Engineer: The target is the bacterial iron donor protein CyaY: MPRGDFADDNAFRQQVATDLRSLLDQLDEVDADELDPMLTPGTLTIRFESGATYVLSQQTPTHELWLSAELQAWHFVHEDGAWVERDTGEPMTELLGTLISKRLGEPVHLQL

The starting minibinder is: SDEVEELYEEFLEEMEEFYEAAKKDPSDEEIYEKFIRKMDEVQDKYMREFRKLFEENGDDEEDLEEFTFFILFLFSSREDLYEEFEELREESQ

A model of the two together, with the target as the first chain:
Amino acid sequence: MPRGDFADDNAFRQQVATDLRSLLDQLDEVDADELDPMLTPGTLTIRFESGATYVLSQQTPTHELWLSAELQAWHFVHEDGAWVERDTGEPMTELLGTLISKRLGEPVHLQL
Amino acid sequence: SDEVEELYEEFLEEMEEFYEAAKKDPSDEEIYEKFIRKMDEVQDKYMREFRKLFEENGDDEEDLEEFTFFILFLFSSREDLYEEFEELREESQ
């Protein structure tokens, strides 16, 4: 049984779809010249003007969201109603918002 | 690059081996558990090797696109194989 809040894969997939859509909508409010988000089923990509791209994608076998960004990877589990990094407990929205803010040089706040 | 292509070919070979085993006996719980563990190992292996290659070779734009393509392919392939294995298992019951 995978770690986290979901009883089955379908519940996991539904929450991921909802949350990635929400992140897309929030990122669409940022200047399109600096950042271009795109959503495909289970995957949100965030392309920056520099050519760098962040990939946030579902990993159904483990009920996780995986982030590839800045030559690093993070793994988030959904616990107590929030996506948190599985080893440190850092909220995904804070971690991702910080990475994006640093790259753009302006604050970006994400909320799920 | 030659290193990325080699890792990609290794990943495809491992995927094919697991898929062939699952087709042969999709109701075997041991094969399913081994598949899940091996896919985690493969994914970790390629993420580590790719990170090393990128750190050594820099972040030129064409390399960034190649890295992104591989990451997207890796993530989607694991999801596709997991779904196919679950479908094979359900059909065998």

Analyst: Every structure and outcome here comes from computation, not from experiment.

Engineer: Binder Leu64 grazes target Gly51 and Ala52, and binder Ile71 rests on target Val55. Would L64H/I71Q be predicted to mature affinity?

Analyst: No, predicted affinity erodes. His64 finds no steady partner, Gln71 moves to target Ser68, and binder Glu61 loses its salt bridge to target Arg47. A polar amide may be a poor cover for valine.

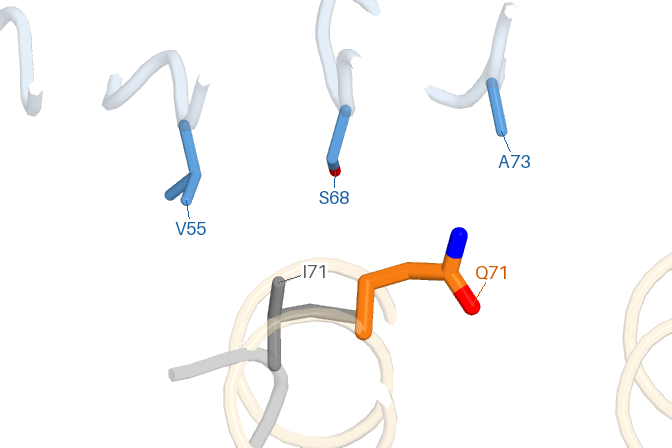
I71Q near target Val55, Ser68 and Ala73, with the old side chain gray, the new one orange and target residues blue. Throughout, dashed lines are the polar contacts of just the one model drawn; the description keeps to bonds found in a majority of the models.

Engineer: Classify M47E/E61D/F67Y: enhancing, neutral or detrimental? Met47 lies against target Ala73, Glu61 pairs with target Arg47, and Phe67 skims target Ser68.

Analyst: Neutral, as predicted. Glu47 hardly reaches Ala73 and the shorter Asp61 gives up the salt bridge, but Tyr67 settles against target Leu71. Gains and losses may cancel. The starting design remains the incumbent.

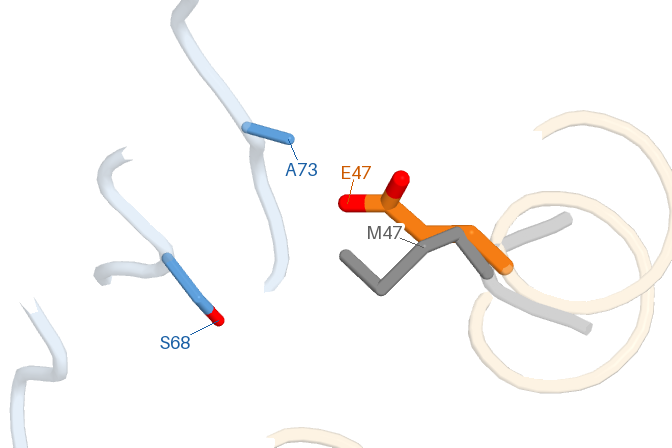
M47E beside target Ser68 and Ala73.

Engineer: Arg51 lightly touches target Leu71 and Gln72, while Arg78 brushes target Gln59, Pro61, Thr62 and Trp66. True or false: R51E/R78H would favor binding.

Analyst: False; predicted binding falls sharply, and no reliable complex emerges. Such light contacts don't explain that, though stripping positive charge from an acidic binder might hurt against an acidic target.

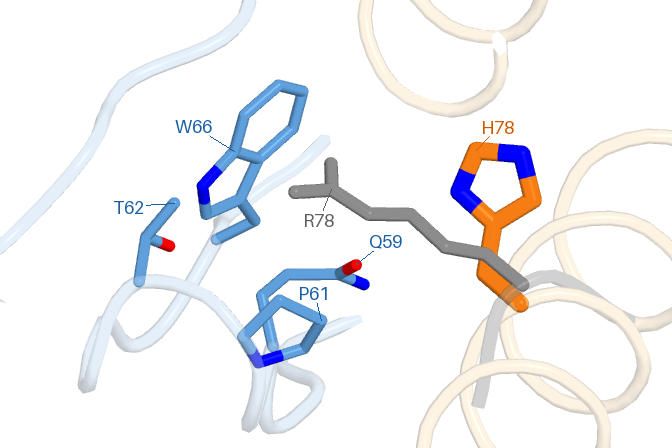
R78H, overlaid on the earlier pose, with target Gln59, Pro61, Thr62 and Trp66.

Engineer: Would R51H/Y82R mature affinity? Alongside Arg51, it replaces Tyr82, which hydrogen-bonds to target Asp9 and lies on target Thr60 and Pro61.

Analyst: No, modelled affinity erodes badly. The binder docks differently, with His51 hydrogen-bonding to target Ser57 and Ser68 and touching target Trp66, while Arg82 holds nothing steadily. The tyrosine ring may help fix the original orientation.

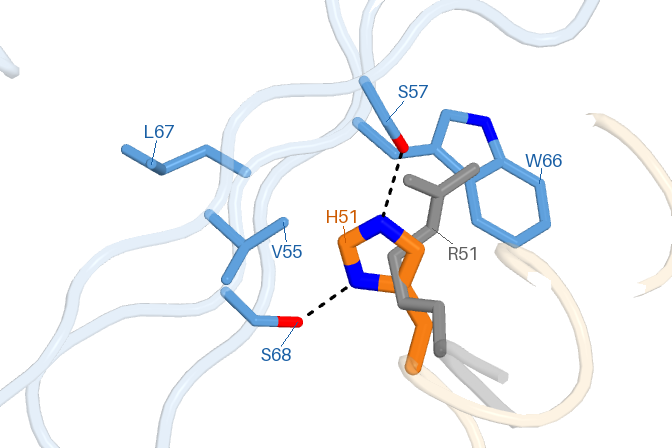
R51H, with the old binder overlaid on the new pose, near target Ser57, Trp66 and Ser68.

Engineer: Binder Ile71 and Leu72 both press on target Val55. How would you classify I71K/L72F?

Analyst: Strongly detrimental in the prediction, which cannot place the binder with confidence. A charge and a bulky ring probably fit poorly where aliphatic side chains covered the valine.

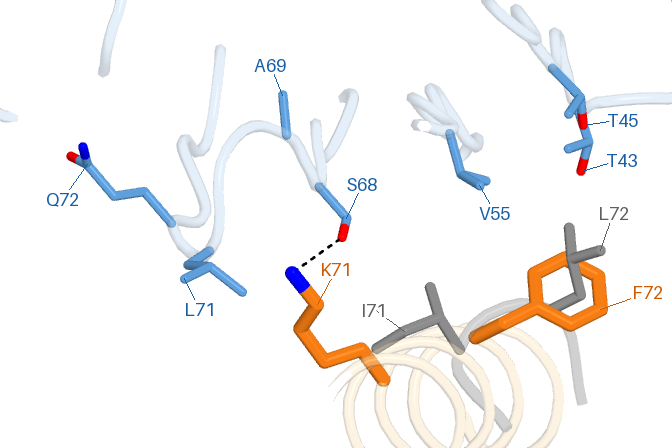
I71K/L72F amid target Thr45, Val55, Ser68 and Leu71.

Engineer: Phe75 covers target Val55, Ser57 and Trp66. Glu79 nestles against target Gln58, Gln59 and Thr60, hydrogen-bonding to Gln58 and to Thr60's side chain and backbone. True or false: F75L/E79K would favor binding.

Analyst: False; it is expected to disfavor binding heavily, leaving no trustworthy pose. Leucine offers less surface, and lysine cannot accept hydrogen bonds as a carboxylate does. Either could be responsible.

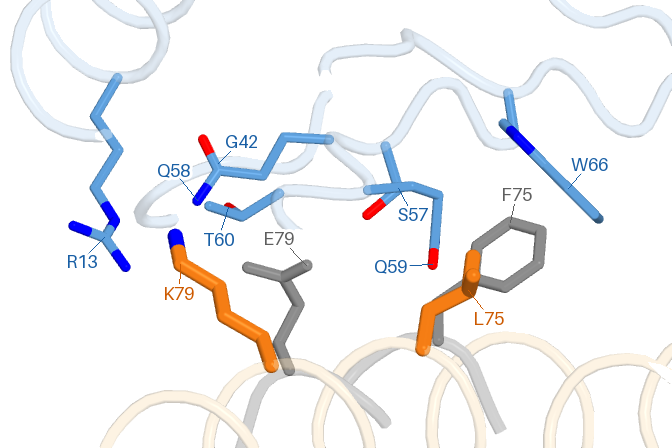
F75L/E79K, overlaid on the earlier pose, with target Ser57, Gln58, Thr60 and Trp66.

Engineer: Gln43 leans on target Trp66, Phe54 on target Leu71, and Glu79 holds the target's Thr60 loop. Would Q43D/F54D/E79R mature affinity?

Analyst: No, computed affinity plunges, and the docking becomes uncertain. Aspartates make poor partners for those nonpolar side chains, and the charge reversal probably disrupts the loop's hydrogen bonds.

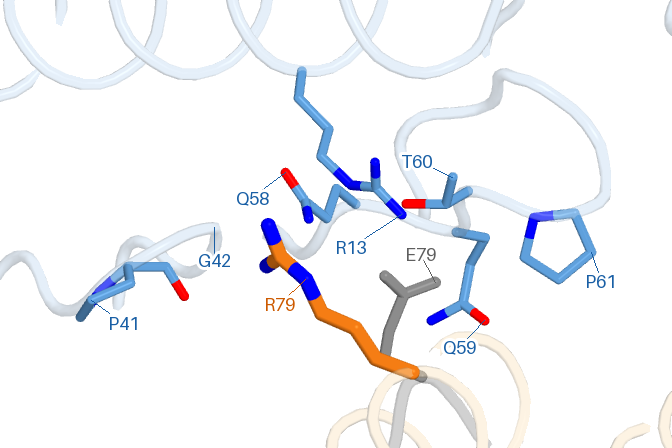
E79R, overlaid on the earlier pose, near target Arg13, Gln58, Gln59 and Thr60.

Engineer: Classify Q43N/L64M/F67P. Gln43 sits on target Trp66, while Leu64 and Phe67 make only glancing contacts.

Analyst: Detrimental, by a large predicted margin. Asn43 keeps Trp66, but Met64 and Pro67 have no stable contact, and the bridge from binder Glu61 to target Arg47 goes. Proline lacks a backbone amide hydrogen and may distort the binder's third helix.

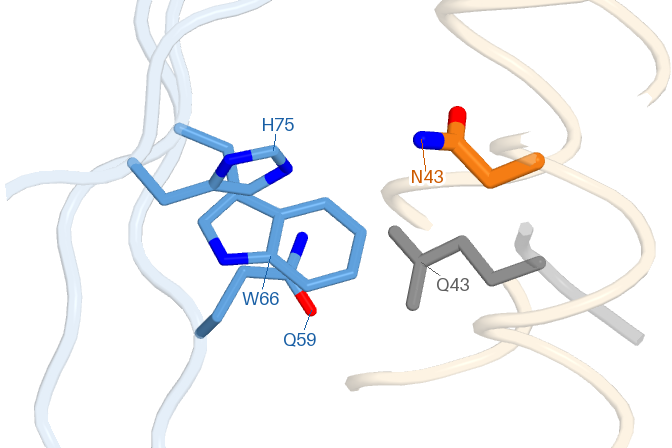
Q43N beside target Gln59, Trp66 and His75.

Engineer: True or false: E61Q/E79I/Y82G would favor binding. The original residues engage target Arg47, Thr60 and Asp9, respectively.

Analyst: False; predicted binding is far weaker, with no dependable placement. The mutant removes polar anchors at both ends of the interface, and glycine may also loosen the helix.

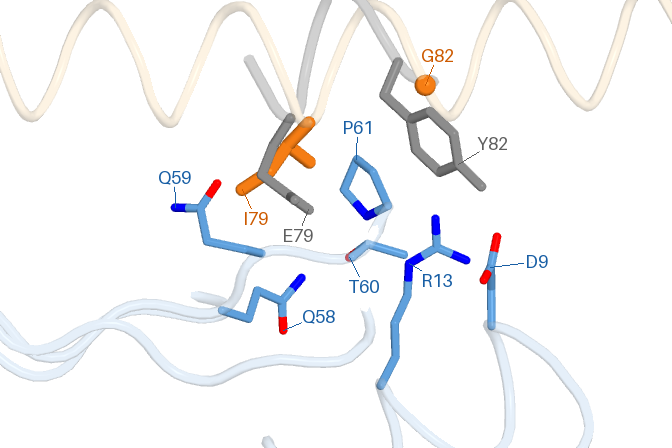
E79I/Y82G, overlaid on the earlier pose, with target Asp9, Gln58, Thr60 and Pro61.

Engineer: Would R51L/R78F/Y82I mature affinity? It replaces both lightly touching arginines and the tyrosine bonded to target Asp9.

Analyst: No, expected affinity declines. The pose shifts, putting Leu51 on target Thr53, Phe78 on target Gln59 and Ile82 on target Pro61. Binder Arg37 gains a salt bridge to target Asp87, but those to target Arg47 vanish. The new packing apparently cannot replace the lost polar contacts.

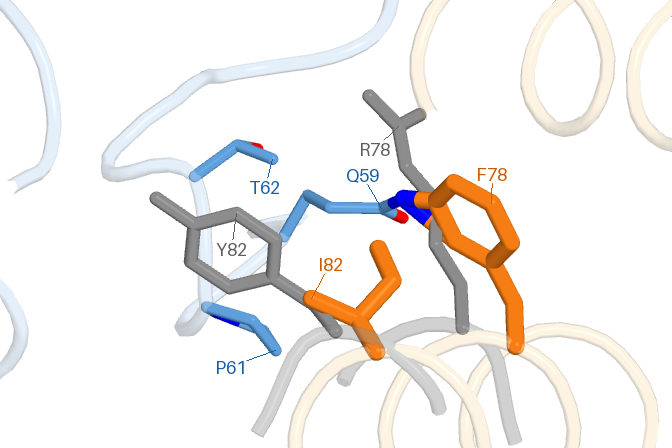
R78F/Y82I, with the old binder overlaid on the new pose, near target Gln59, Pro61 and Thr62.

Engineer: Leu64 skims target Gly51, while Glu79 and Tyr82 hydrogen-bond to target Thr60 and Asp9. Where does L64M/E79M/Y82F fall?

Analyst: It is predicted to be severely detrimental, and no credible complex forms. Methionine and phenylalanine retain bulk without the carboxylate and hydroxyl, suggesting that shape alone is insufficient here.

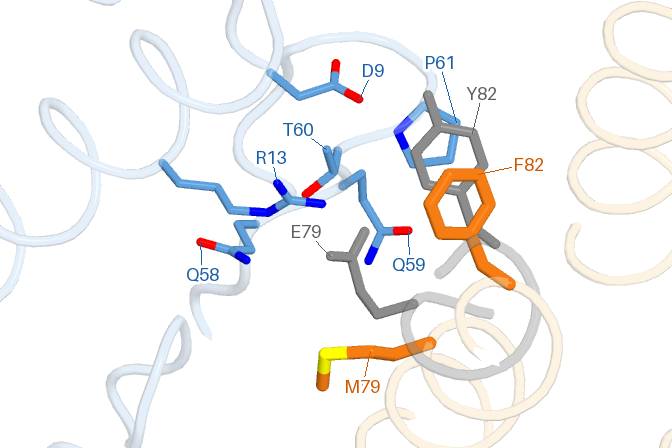
E79M/Y82F, overlaid on the earlier pose, with target Asp9, Gln58, Thr60 and Pro61.

Engineer: Phe54 meets target Leu71, Glu65 pairs with target Arg47, and Thr68 rests on target Thr53. True or false: F54V/E65V/T68P would favor binding.

Analyst: False; modelled binding suffers greatly. Val54 and Pro68 keep those partners, but neither Val65 nor binder Glu61 holds Arg47. Lost charge pairing and another proline within the helix are plausible causes.

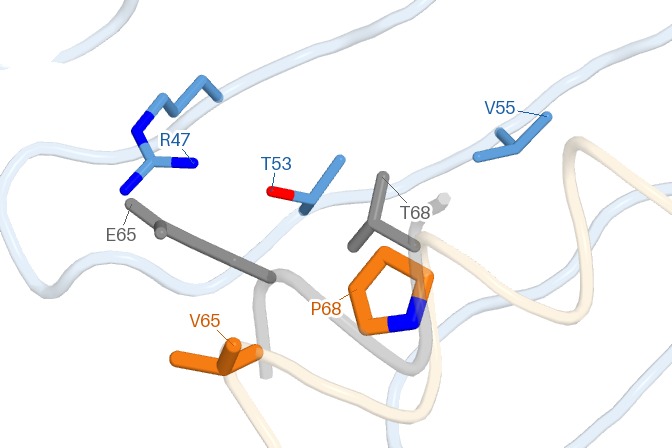
E65V/T68P facing target Arg47, Thr53 and Val55.

Engineer: Binder Ile36 has no steady partner, and Ile71 sits on target Val55. Would I36V/I71L mature affinity?

Analyst: No, predicted affinity erodes. Val36 reaches target Pro61, but Leu71 trades Val55 for target Ser68, and binder Glu61 releases target Arg47. Side-chain shape may matter at 71, beyond hydrophobicity.

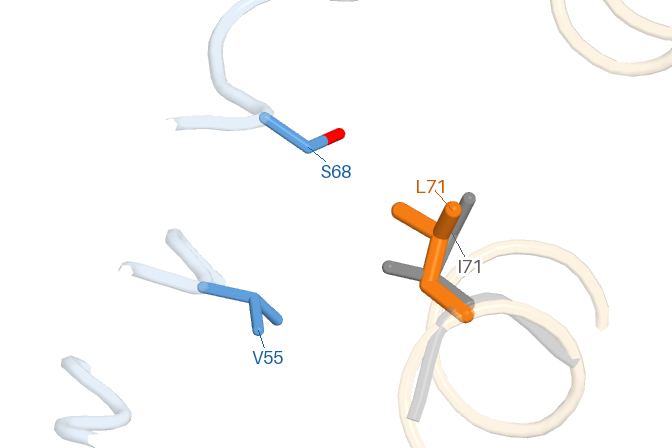
I71L near target Val55 and Ser68.

Engineer: Classify L64A/E65D/I71V. The old residues graze target Gly51, bridge to target Arg47 and cover target Val55, respectively.

Analyst: Neutral in the prediction, so the incumbent stands. Ala64 makes no lasting contact, Asp65 keeps the bridge, and Val71 touches both Val55 and target Ser68. Valine branches at the beta carbon like isoleucine, which may preserve the fit.

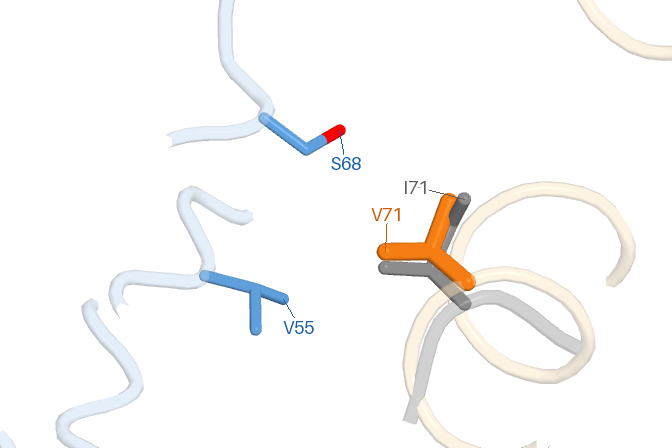
I71V near target Val55 and Ser68.

Engineer: Asp40 has no steady contact, Glu65 pairs with target Arg47, and Phe75 covers target Val55, Ser57 and Trp66. True or false: D40E/E65D/F75W would favor binding.

Analyst: True; predicted binding improves, and this becomes the incumbent. Trp75 keeps the old partners and adds target Leu67 and Ser68. Glu40 forms a salt bridge with target Arg86, although it approaches the like-charged target Glu64. Asp65 retains Arg47, while binder Glu79 loses its hydrogen bond to target Gln58. The broader ring and longer acid plausibly help, but neither is isolated.

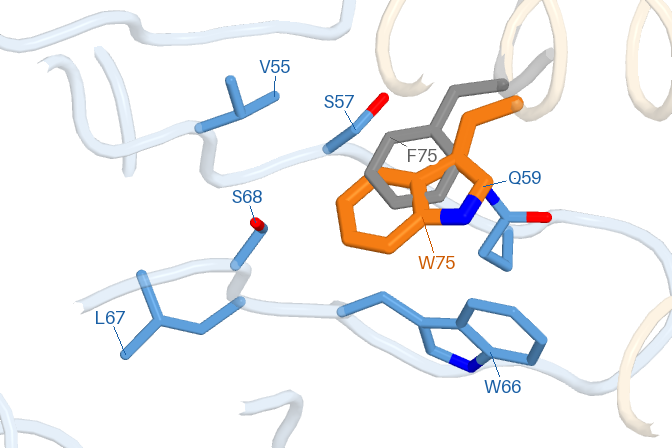
F75W against target Val55, Ser57, Trp66, Leu67 and Ser68.

Engineer: In this incumbent, Met47 touches target Gln72 and Glu83 has no regular partner. Would M47K/E83M mature affinity?

Analyst: No, computed affinity drops steeply. Met83 reaches target Arg13, but Lys47 loses contact, binder Trp75 leaves target Ser57, and binder Glu79 stops packing against target Gln59. These modest changes don't clearly explain so large a fall.

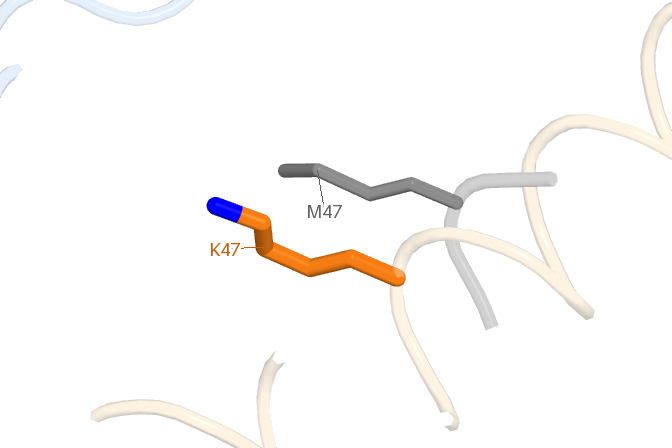
M47K, with the old binder overlaid on the new pose and no target residue close enough to draw.

Engineer: Asp44 makes no steady contact, and Phe67 now lies against target Leu71. Is D44V/F67Y enhancing, neutral or detrimental?

Analyst: Enhancing, as modelled, and both edits join the incumbent. Val44 still has no partner and Tyr67 stays on Leu71. Binder Leu64 settles on target Gly51, while binder Trp75 gains a backbone hydrogen bond to target Gln59 and lets go of target Ser57. The benefit may be indirect, through better seating or reduced negative charge.

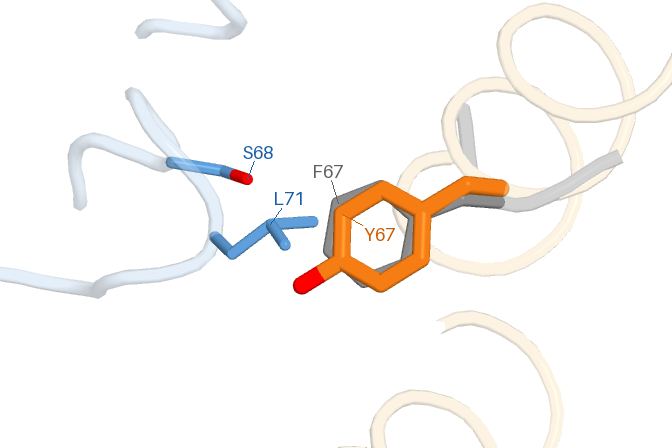
F67Y beside target Ser68 and Leu71.

Engineer: Met47 now just brushes target Ala73, while Glu61 bridges to target Arg47 and touches target Gly51. True or false: M47E/E61D would favor binding.

Analyst: False; expected binding weakens greatly. Glu47 only skims the target, Asp61 has no steady partner, and binder Leu64 and Arg78 lose packing on target Gly51 and Gln59. Aspartate seems too short here. These edits were neutral alongside F67Y earlier, so either the tyrosine offset their cost or the background matters.

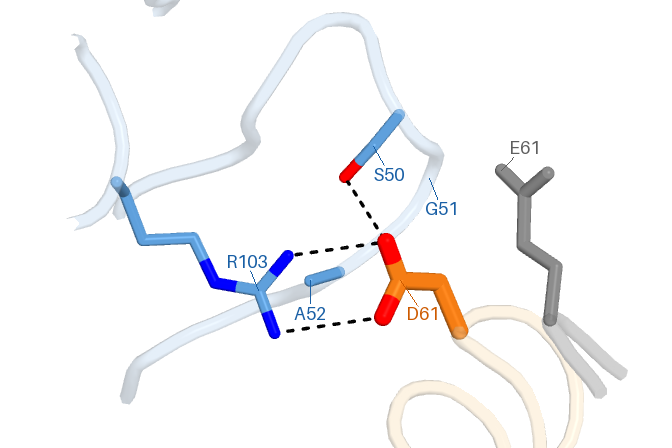
E61D, with the old binder overlaid on the new pose, near target Ser50, Gly51, Ala52 and Arg103.

Engineer: Gln43 rests on target Trp66, and Glu61 and Asp65 both pair with target Arg47. Would Q43S/E61D/D65G mature affinity?

Analyst: No, predicted affinity erodes. Ser43 loses Trp66 and Gly65 scarcely reaches the target. Asp61 instead hydrogen-bonds to target Ser50 and pairs with target Arg103, which apparently does not compensate for the lost contacts.

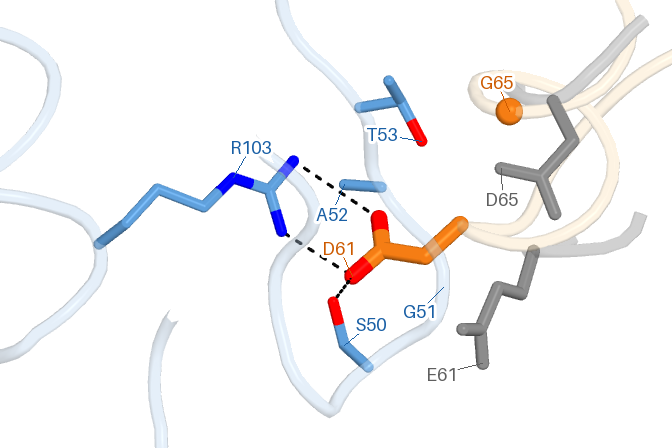
E61D/D65G, with the old binder overlaid on the new pose, near target Ser50, Thr53 and Arg103.

Engineer: Which design comes out best overall?

Analyst: The one carrying D40E/D44V/E65D/F67Y/F75W, with a confidently modelled interface and far better predicted binding than the start: SDEVEELYEEFLEEMEEFYEAAKKDPSDEEIYEKFIRKMEEVQVKYMREFRKLFEENGDDEEDLDEYTFFILFLWSSREDLYEEFEELREESQ

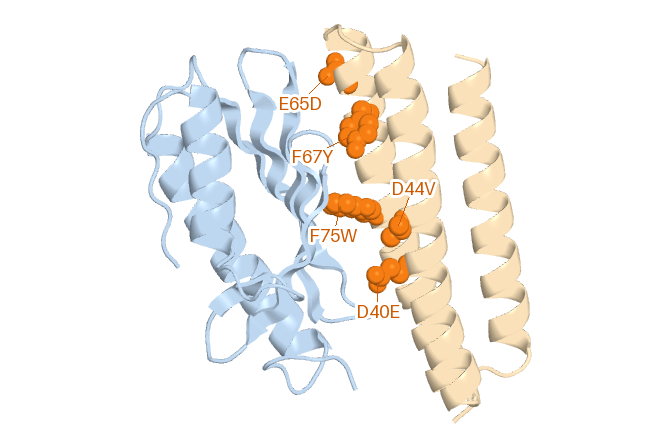
The final complex, with the target pale blue, the binder pale orange and side chains that differ from the start as orange spheres.

Engineer: What does this target want from a binder?

Analyst: The predictions favor an intact third helix with a nonpolar center and polar anchors at its ends. The center uses a large aromatic at binder position 75, tryptophan in the best design, over target Val55 and Trp66, with isoleucine or valine at 71 and leucine at 72. At one end, Glu61 and either acid at 65 pair with target Arg47. At the other, Glu79 hydrogen-bonds to target Thr60 and Tyr82 to target Asp9, with Arg78 against target Gln59.

Around that helix, the favored design places binder Phe54 and Tyr67 on target Leu71, Arg51 at that leucine's backbone, Gln43 on target Trp66, and Glu40 by target Arg86.

The predictions argue against proline in the third helix, charge at 71, shortening Glu61, charging position 47 and replacing the arginines. Every mutant that replaces Glu79 or Tyr82 also fares worse. Since the edits always come in groups, each single-position preference remains an inference.